# A nanobody against a Rhizobium aldolase

Our target is a protein from Rhizobium sp. Root1204, annotated as 2,4-dihydroxyhept-2-ene-1,7-dioic acid aldolase, or possibly one domain of it.

Target sequence: MREATTRFATENGQKYLTQLCKHFAHKIDVTQSGDQGELRFSCGTGYLKAKSDGLHIRVLSPDDTNLNDTKSVIEDHLLRFAFRENAGPLVWYPVGSATVNFLEDKDDQD

Starting nanobody: QVQLVESGGALVQPGGSLRLSCAASGFTVSTVNMRWYRQAPGKEREWVAGMIKDVGFASYEDSVKGRFTISRDDARNTVYLQMNSLKPEDTAVYYCNVYLGIDYWGQGTQVTVSS

Modelled complex:
Amino acid sequence: MREATTRFATENGQKYLTQLCKHFAHKIDVTQSGDQGELRFSCGTGYLKAKSDGLHIRVLSPDDTNLNDTKSVIEDHLLRFAFRENAGPLVWYPVGSATVNFLEDKDDQD
Amino acid sequence: QVQLVESGGALVQPGGSLRLSCAASGFTVSTVNMRWYRQAPGKEREWVAGMIKDVGFASYEDSVKGRFTISRDDARNTVYLQMNSLKPEDTAVYYCNVYLGIDYWGQGTQVTVSS
Repeated sequence: MREATTRFATENGQKYLTQLCKHFAHKIDVTQSGDQGELRFSCGTGYLKAKSDGLHIRVLSPDDTNLNDTKSVIEDHLLRFAFRENAGPLVWYPVGSATVNFLEDKDDQD
Repeated sequence: QVQLVESGGALVQPGGSLRLSCAASGFTVSTVNMRWYRQAPGKEREWVAGMIKDVGFASYEDSVKGRFTISRDDARNTVYLQMNSLKPEDTAVYYCNVYLGIDYWGQGTQVTVSS
């Protein structure tokens, strides 16, 4: 499994979380619970969390080709919804296996 | 049984156009995510474009946006890459790709953009 994370800095994280979940709900398996969301694409899963400092996004995919697809679909739609914020491309951070396990436990469920 | 065969690569002048084809067998292109990659001499293989079946979404690497278009012909079980406004930096071997538990690649087709 390959993993990457990003944060879209915004005061509107909850708004964009809801927009993304609503947009994809007709096409894929989507779960939203409060400030958290899950987008289950065939290429991978996006985990979204709205915090005070923005929309936090974690993507998990079987390999790099699928990971790139999953990042691309989420980023493109987010930036379209957020066009008024004039944001540039997201910066994605790959996650190392040892470090990833601890951070995922802390952030993953909440 | 899974096979991908790319074709359509050629020598073209800067500003020219080409359409690449990826004929697939052993699976149905409409049921999976299909991708194009390219590899220039001495470089790593890089992603160019992808098509995500779930949402009918096509995505592109920044340097090819607005110039390249990925598409699909389900009757021919074939994926295309339309390449317009070609530049010398687009010179590479182009590969189509599918993930079916492992990554499958075609043999590639050479695109050369040179005056």

Numbering runs sequentially along each chain, with no antibody scheme. The site follows a target helix bearing Thr65, Asn66, Asp69, Val73 and Asp76, with Asp63 just before it. Alongside lies a largely hydrophobic patch around Phe24, Lys27, Ile28 and Phe41, bordered by Ser42.

Every structure and binding effect here is computed, not measured. Each variant is compared with the parent, meaning the best design so far. Edited residues are always the nanobody's, and the partners they touch are the target's.

## CDR2 and the helix

We begin with Ile52 to Phe and Asp103 to Asn. In CDR2, Ile52 rests against Cys43, Asp69 and Val73; in CDR3, Asp103 hydrogen-bonds to Thr65 but sits near the like-charged Asp63. Predicted affinity rises sharply, and this variant becomes the parent.

Asn103 now bonds to both Asp63 and Thr65, plausibly replacing repulsion with attraction. Phe52 touches only Asp69. Elsewhere in the nanobody, Asn33 switches its hydrogen bond from Ser42 to Asp69, and Ser59 gains one to Asp76. We cannot divide the credit between the edits.

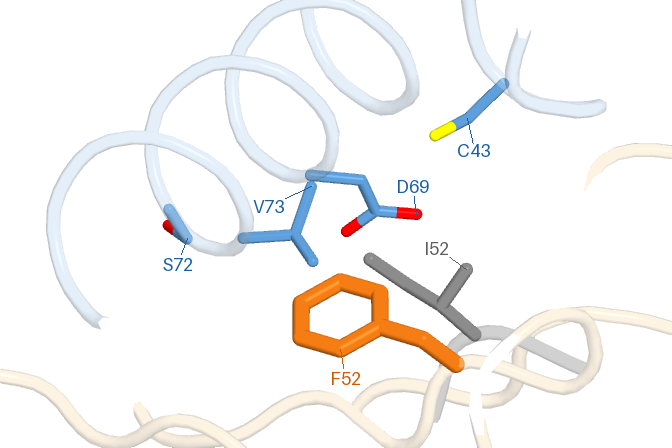
Ile52 to Phe near Cys43, Asp69 and Val73, with the old side chain gray, the new one orange and target residues blue. Here and below, any dashes link polar atoms that lie close in one sampled model; some don't hold up in repeat predictions, and the text doesn't count them.

Now take Phe52 to Glu, replacing the ring that lies against Asp69. The variant is expected to be a much weaker binder. No reliable pose emerges, so we have no contacts to read, but a carboxylate beside Asp69 would probably be repelled.

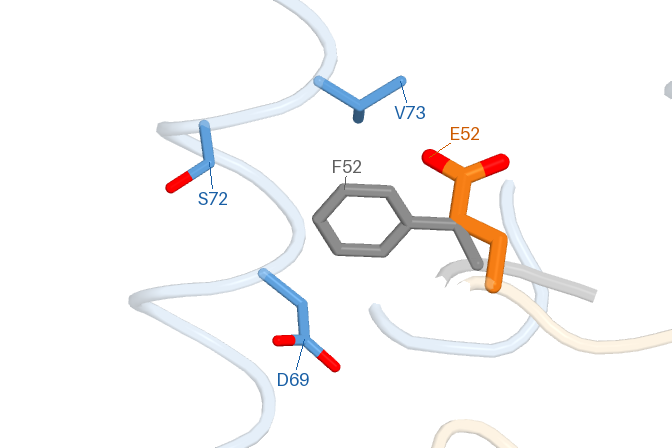
Phe52 to Glu, laid onto the parent's pose near Asp69 and Val73.

Next, Phe52 to Tyr adds a hydroxyl to that ring, while Ser59 to Val replaces the framework-adjacent CDR2 residue bonded to Asp76. Predicted affinity is far lower, and the placement is uncertain. Valine cannot make serine's hydrogen bond, and tyrosine may crowd the helix; either could be responsible.

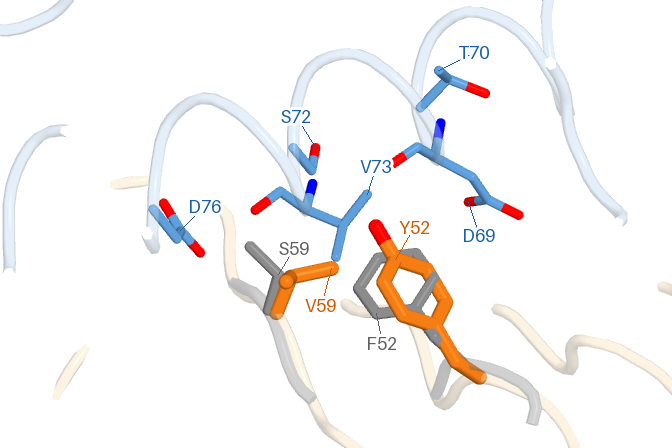
Phe52 to Tyr and Ser59 to Val, overlaid on the parent's pose near Asp69, Val73 and Asp76.

Phe52 to Ser comes with Val55 to Gln. The ring touches Asp69, and the valine, also in CDR2, nestles against Phe24, Lys27 and Phe41. Predicted affinity falls steeply, with no dependable pose. Both edits make hydrophobic positions polar, which probably sacrifices packing.

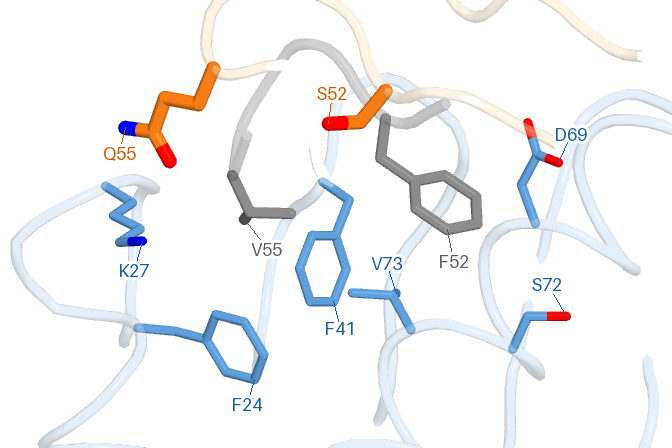
Phe52 to Ser and Val55 to Gln, overlaid on the parent's pose near Phe24, Phe41 and Asp69.

Consider Phe52 to Leu with Phe57 to Leu, replacing one ring on Asp69 and another on Asp76 and His77. We expect a much weaker binder, and the parent stays.

Leu52 reaches Cys43, Asp69 and Val73, as isoleucine did, while Leu57 only grazes His77. The nanobody's Asn33 returns from Asp69 to Ser42, and its Ser59 loses Asp76. Perhaps the ring at 52 supports those bonds to the helix, though the second edit clouds that inference.

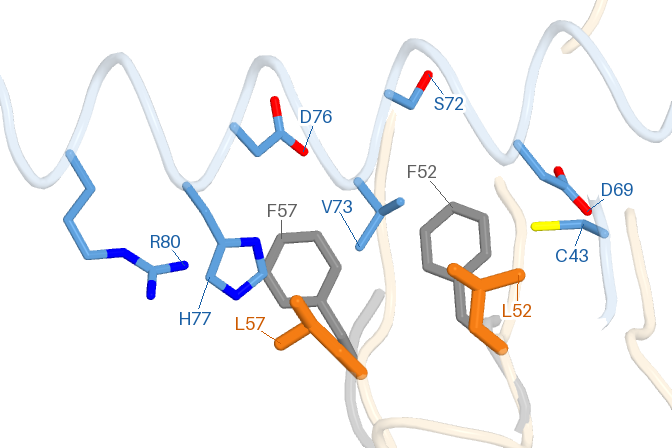
Phe52 to Leu and Phe57 to Leu near Cys43, Asp69, Val73, Asp76 and His77.

## The CDR2 turn and its neighbors

Here the edits are Asp54 to Glu and Phe57 to Ser. Asp54 lies against Ile28 and bonds to both the side chain and backbone of Ser42; Phe57 covers Asp76 and His77. Predicted affinity is higher, and both edits go forward.

Glu54 keeps the Ser42 bonds and also reaches Phe41, presumably through its extra methylene. Ser57 merely brushes His77, but the nanobody's Phe52 and Val55 now both meet Val73. The loop may settle more snugly, through either edit. Evidently the ring at 57 is dispensable in this combination.

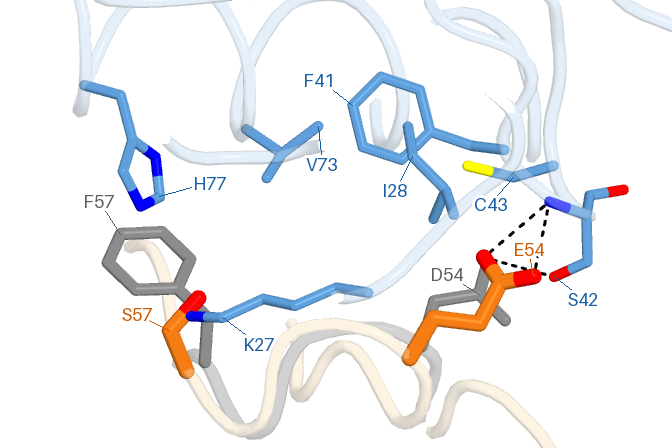
Asp54 to Glu and Phe57 to Ser near Ile28, Phe41, Ser42 and His77.

Asn33 to Glu, in CDR1, is paired with Asn103 to Arg. The first asparagine bonds to Asp69, the second to Asp63 and Thr65. Predicted affinity drops a long way, and the pose is unresolved. Glu33 would face a like charge, while arginine, although complementary to Asp63, may be too long for this spot.

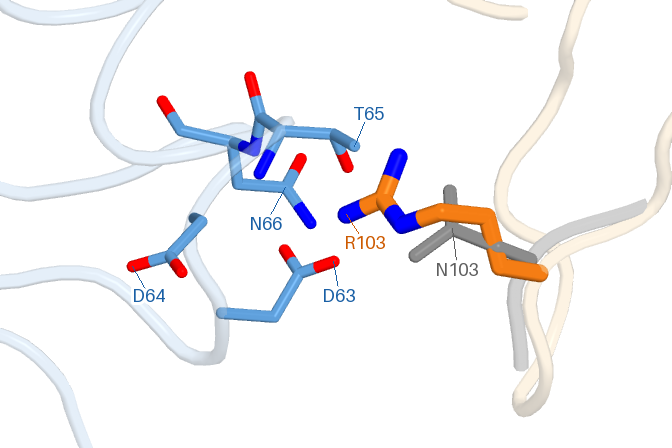
Asn103 to Arg, laid onto the parent's pose near Asp63, Thr65 and Asn66.

Lys53 to Pro changes a CDR2 residue with no persistent target contact. This variant is expected to be a stronger binder, and it becomes the parent. Proline makes no lasting contact either, so contacts do not explain the gain. Its restricted backbone may help hold the loop in a suitable shape.

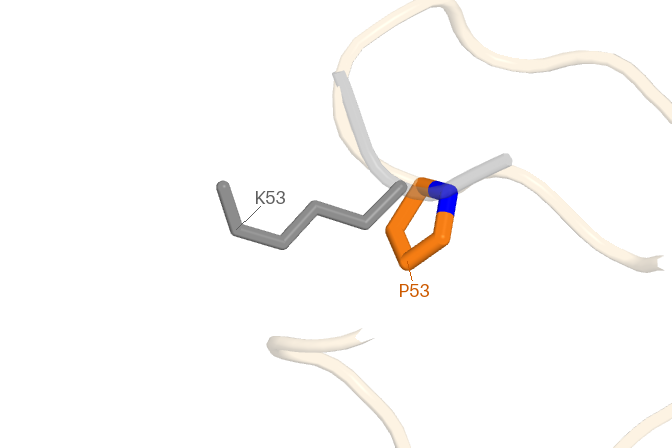
Lys53 to Pro, with no target residue close enough to be drawn.

## Polar contacts along the site

We turn to Arg35 to Ser with Val55 to Ala. Arg35, in CDR1, forms a salt bridge with Asp69 and hydrogen bonds with Thr65 and Asn66; Val55 touches Phe24, Lys27, Phe41 and Val73. Predicted affinity is much lower, and no convincing complex forms. Both replacements are shorter and probably leave gaps.

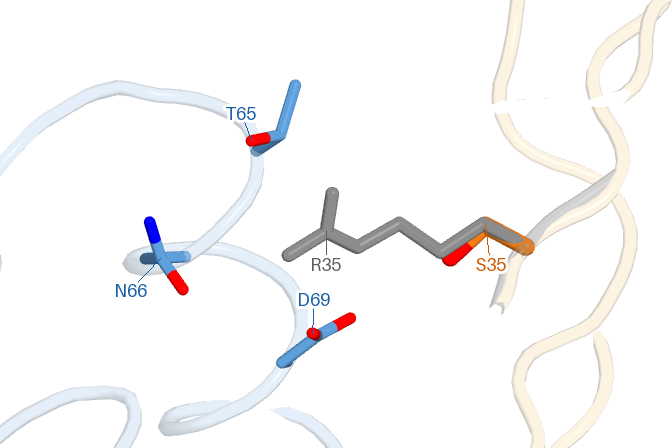
Arg35 to Ser, laid onto the parent's pose near Thr65, Asn66 and Asp69.

Ser59 to Gly removes the hydroxyl bonded to Asp76, and Tyr99 to Arg replaces a CDR3 ring lying on Asp63 and Asn66. The variant is expected to be a far weaker binder, with no trustworthy pose. Positive charge near Asp63 may not make up for the lost ring, or the missing hydroxyl may be the problem.

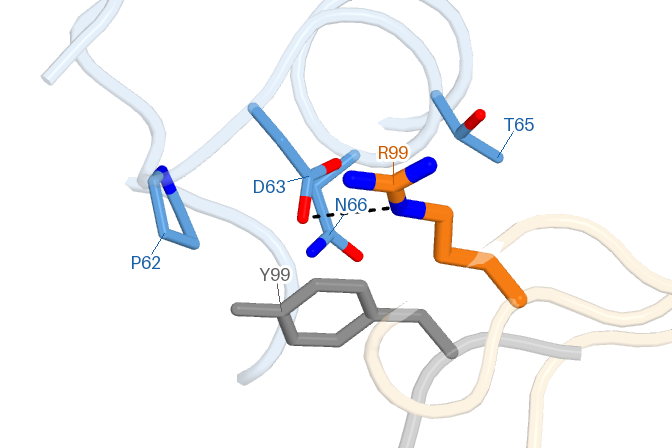
Tyr99 to Arg near Pro62, Asp63, Thr65 and Asn66.

Now try Glu54 to Trp and Ser59 to Arg, at the residues bonded to Ser42 and Asp76 respectively. Predicted affinity falls heavily, and the model finds no settled arrangement. Tryptophan cannot accept hydrogen bonds as a carboxylate does, and either bulky newcomer could clash.

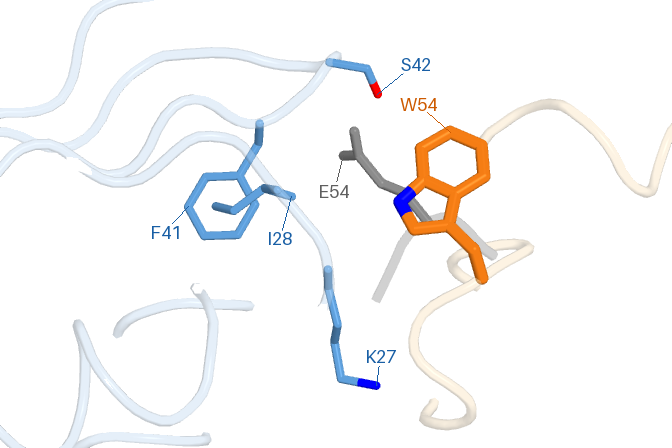
Glu54 to Trp, laid onto the parent's pose near Ile28, Phe41 and Ser42.

Asn33 to Thr and Glu54 to Asp alter a partner of Asp69 and a partner of Ile28, Phe41 and Ser42. Predicted affinity is far lower, again without a reliable pose. Each edit shortens a polar group's reach. Since earlier parents docked with Asp54, threonine is a suspect, but it is not tested alone.

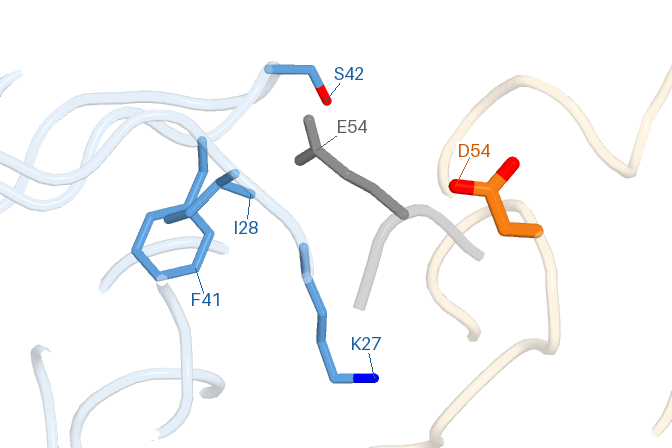
Glu54 to Asp, laid onto the parent's pose near Ile28, Phe41 and Ser42.

Phe52 to Ile and Glu54 to Asp restore two starting residues, where the parent touches Asp69 and Val73 with one and Ile28, Phe41 and Ser42 with the other. This is expected to be a much weaker binder.

Ile52 keeps both partners, and Asp54 still bonds to Ser42. However, Asp54 misses Ile28 and Phe41, and the nanobody's Val55 loses Val73. Looser packing seems the likely cost, even with those hydrogen bonds intact.

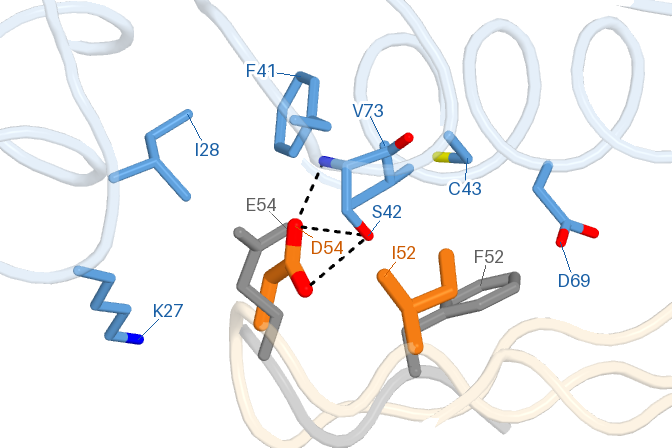
Phe52 to Ile and Glu54 to Asp near Ile28, Phe41, Ser42, Asp69 and Val73.

Arg35 to Ser, by itself, changes the residue engaging Thr65, Asn66 and Asp69. Predicted affinity plunges, and the pose becomes uncertain. This edit alone is therefore enough for a large loss, probably because serine has neither the charge nor the reach to maintain that network.

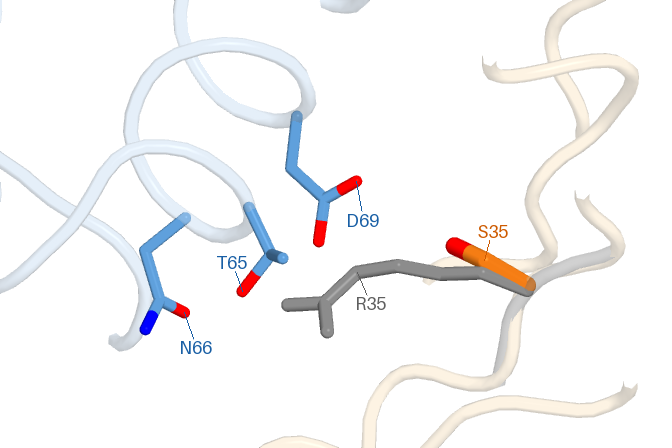
Arg35 to Ser alone, overlaid on the parent's pose beside Thr65, Asn66 and Asp69.

## The hydrophobic patch and the acidic residues

Val55 to Ile enlarges the residue on Phe24, Lys27, Phe41 and Val73, while Asn103 to Asp alters the partner of Asp63 and Thr65. Predicted affinity is lower, so the parent remains.

Ile55 keeps all four partners and makes a backbone hydrogen bond to Lys27, though the neighboring Glu54 loses the target's Phe41. Asp103 bonds only to Thr65. Restoring an acid near Asp63 is a plausible cause, but isoleucine may contribute.

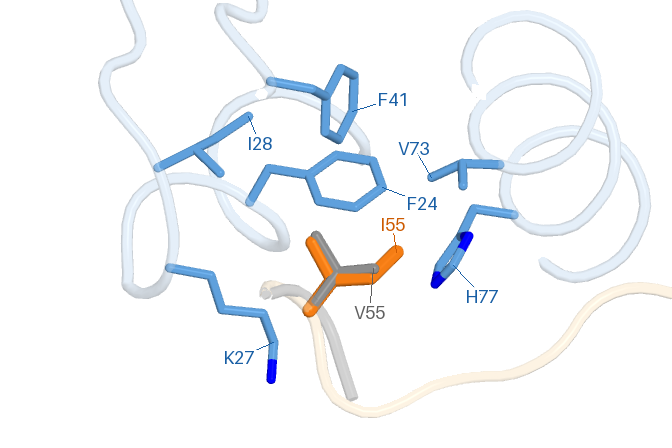
Val55 to Ile near Phe24, Lys27, Phe41 and Val73.

With Ser59 to Asp and Asn103 to Gly, we change the hydrogen bonders to Asp76 and to Asp63 and Thr65. The prediction is a much weaker binder with no clear placement. Asp59 would confront another acid, and glycine has no side chain to replace the amide.

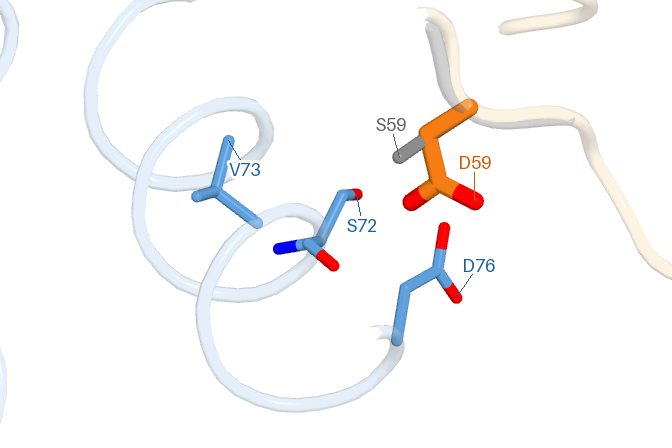
Ser59 to Asp, laid onto the parent's pose near Ser72, Val73 and Asp76.

Asn33 to Arg replaces the amide on Asp69, and Val55 to Leu reshapes the residue in the hydrophobic patch. Predicted affinity falls sharply, and no credible pose results. Arginine might crowd the nanobody's Arg35, already paired with Asp69, or leucine's different branching might fit poorly.

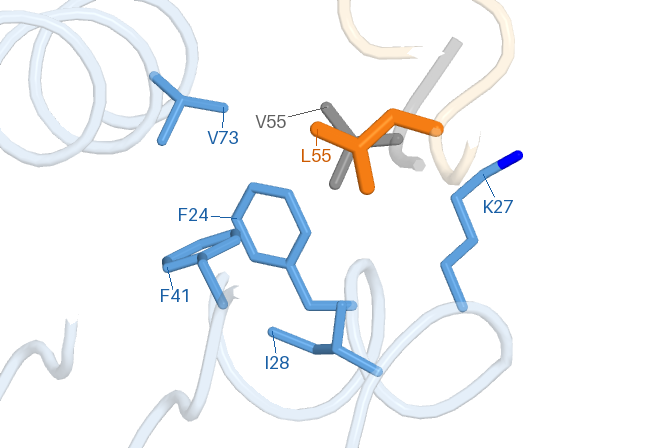
Val55 to Leu near Phe24, Lys27, Ile28, Phe41 and Val73.

## What this target favors

The best design is the variant that introduces Pro53, carrying Phe52, Glu54, Ser57 and Asn103 with it. Its modelled interface is confident, and its predicted affinity is far higher than the start's.

Final sequence: QVQLVESGGALVQPGGSLRLSCAASGFTVSTVNMRWYRQAPGKEREWVAGMFPEVGSASYEDSVKGRFTISRDDARNTVYLQMNSLKPEDTAVYYCNVYLGINYWGQGTQVTVSS

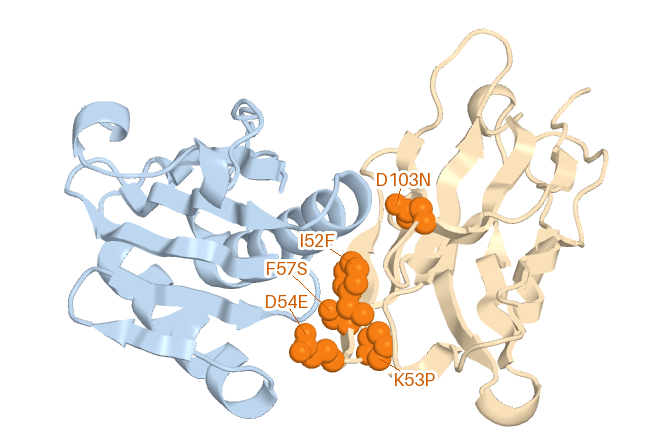
The final complex, with the target pale blue, the nanobody pale orange and side chains that differ from the start as orange spheres.

Along the target's acidic helix, the predictions favor well-placed hydrogen-bond donors. Arg35 has the clearest support, engaging Thr65, Asn66 and Asp69. Neutral residues complete the set: Asn33 for Asp69, Ser59 for Asp76, and Asn103 for Asp63 and Thr65. The nanobody's unedited framework adds Lys65, salt-bridged to Asp76, and Trp47 against Asn68.

For packing, they favor Phe52 over Asp69 and Val73, Tyr99 over Asp63 and Asn66, and a compact hydrophobe like Val55 against Phe24 and Phe41. Position 54 suits glutamate, long enough to bond to Ser42 while touching Ile28 and Phe41. Proline is preferred to lysine at 53, and 57 can be small.

The predictions argue against acids facing the target's aspartates, against shortening Arg35, and against adding arginines simply because the surface is acidic. Most of these preferences come from paired edits, so they are firmer for the combinations than for any single residue.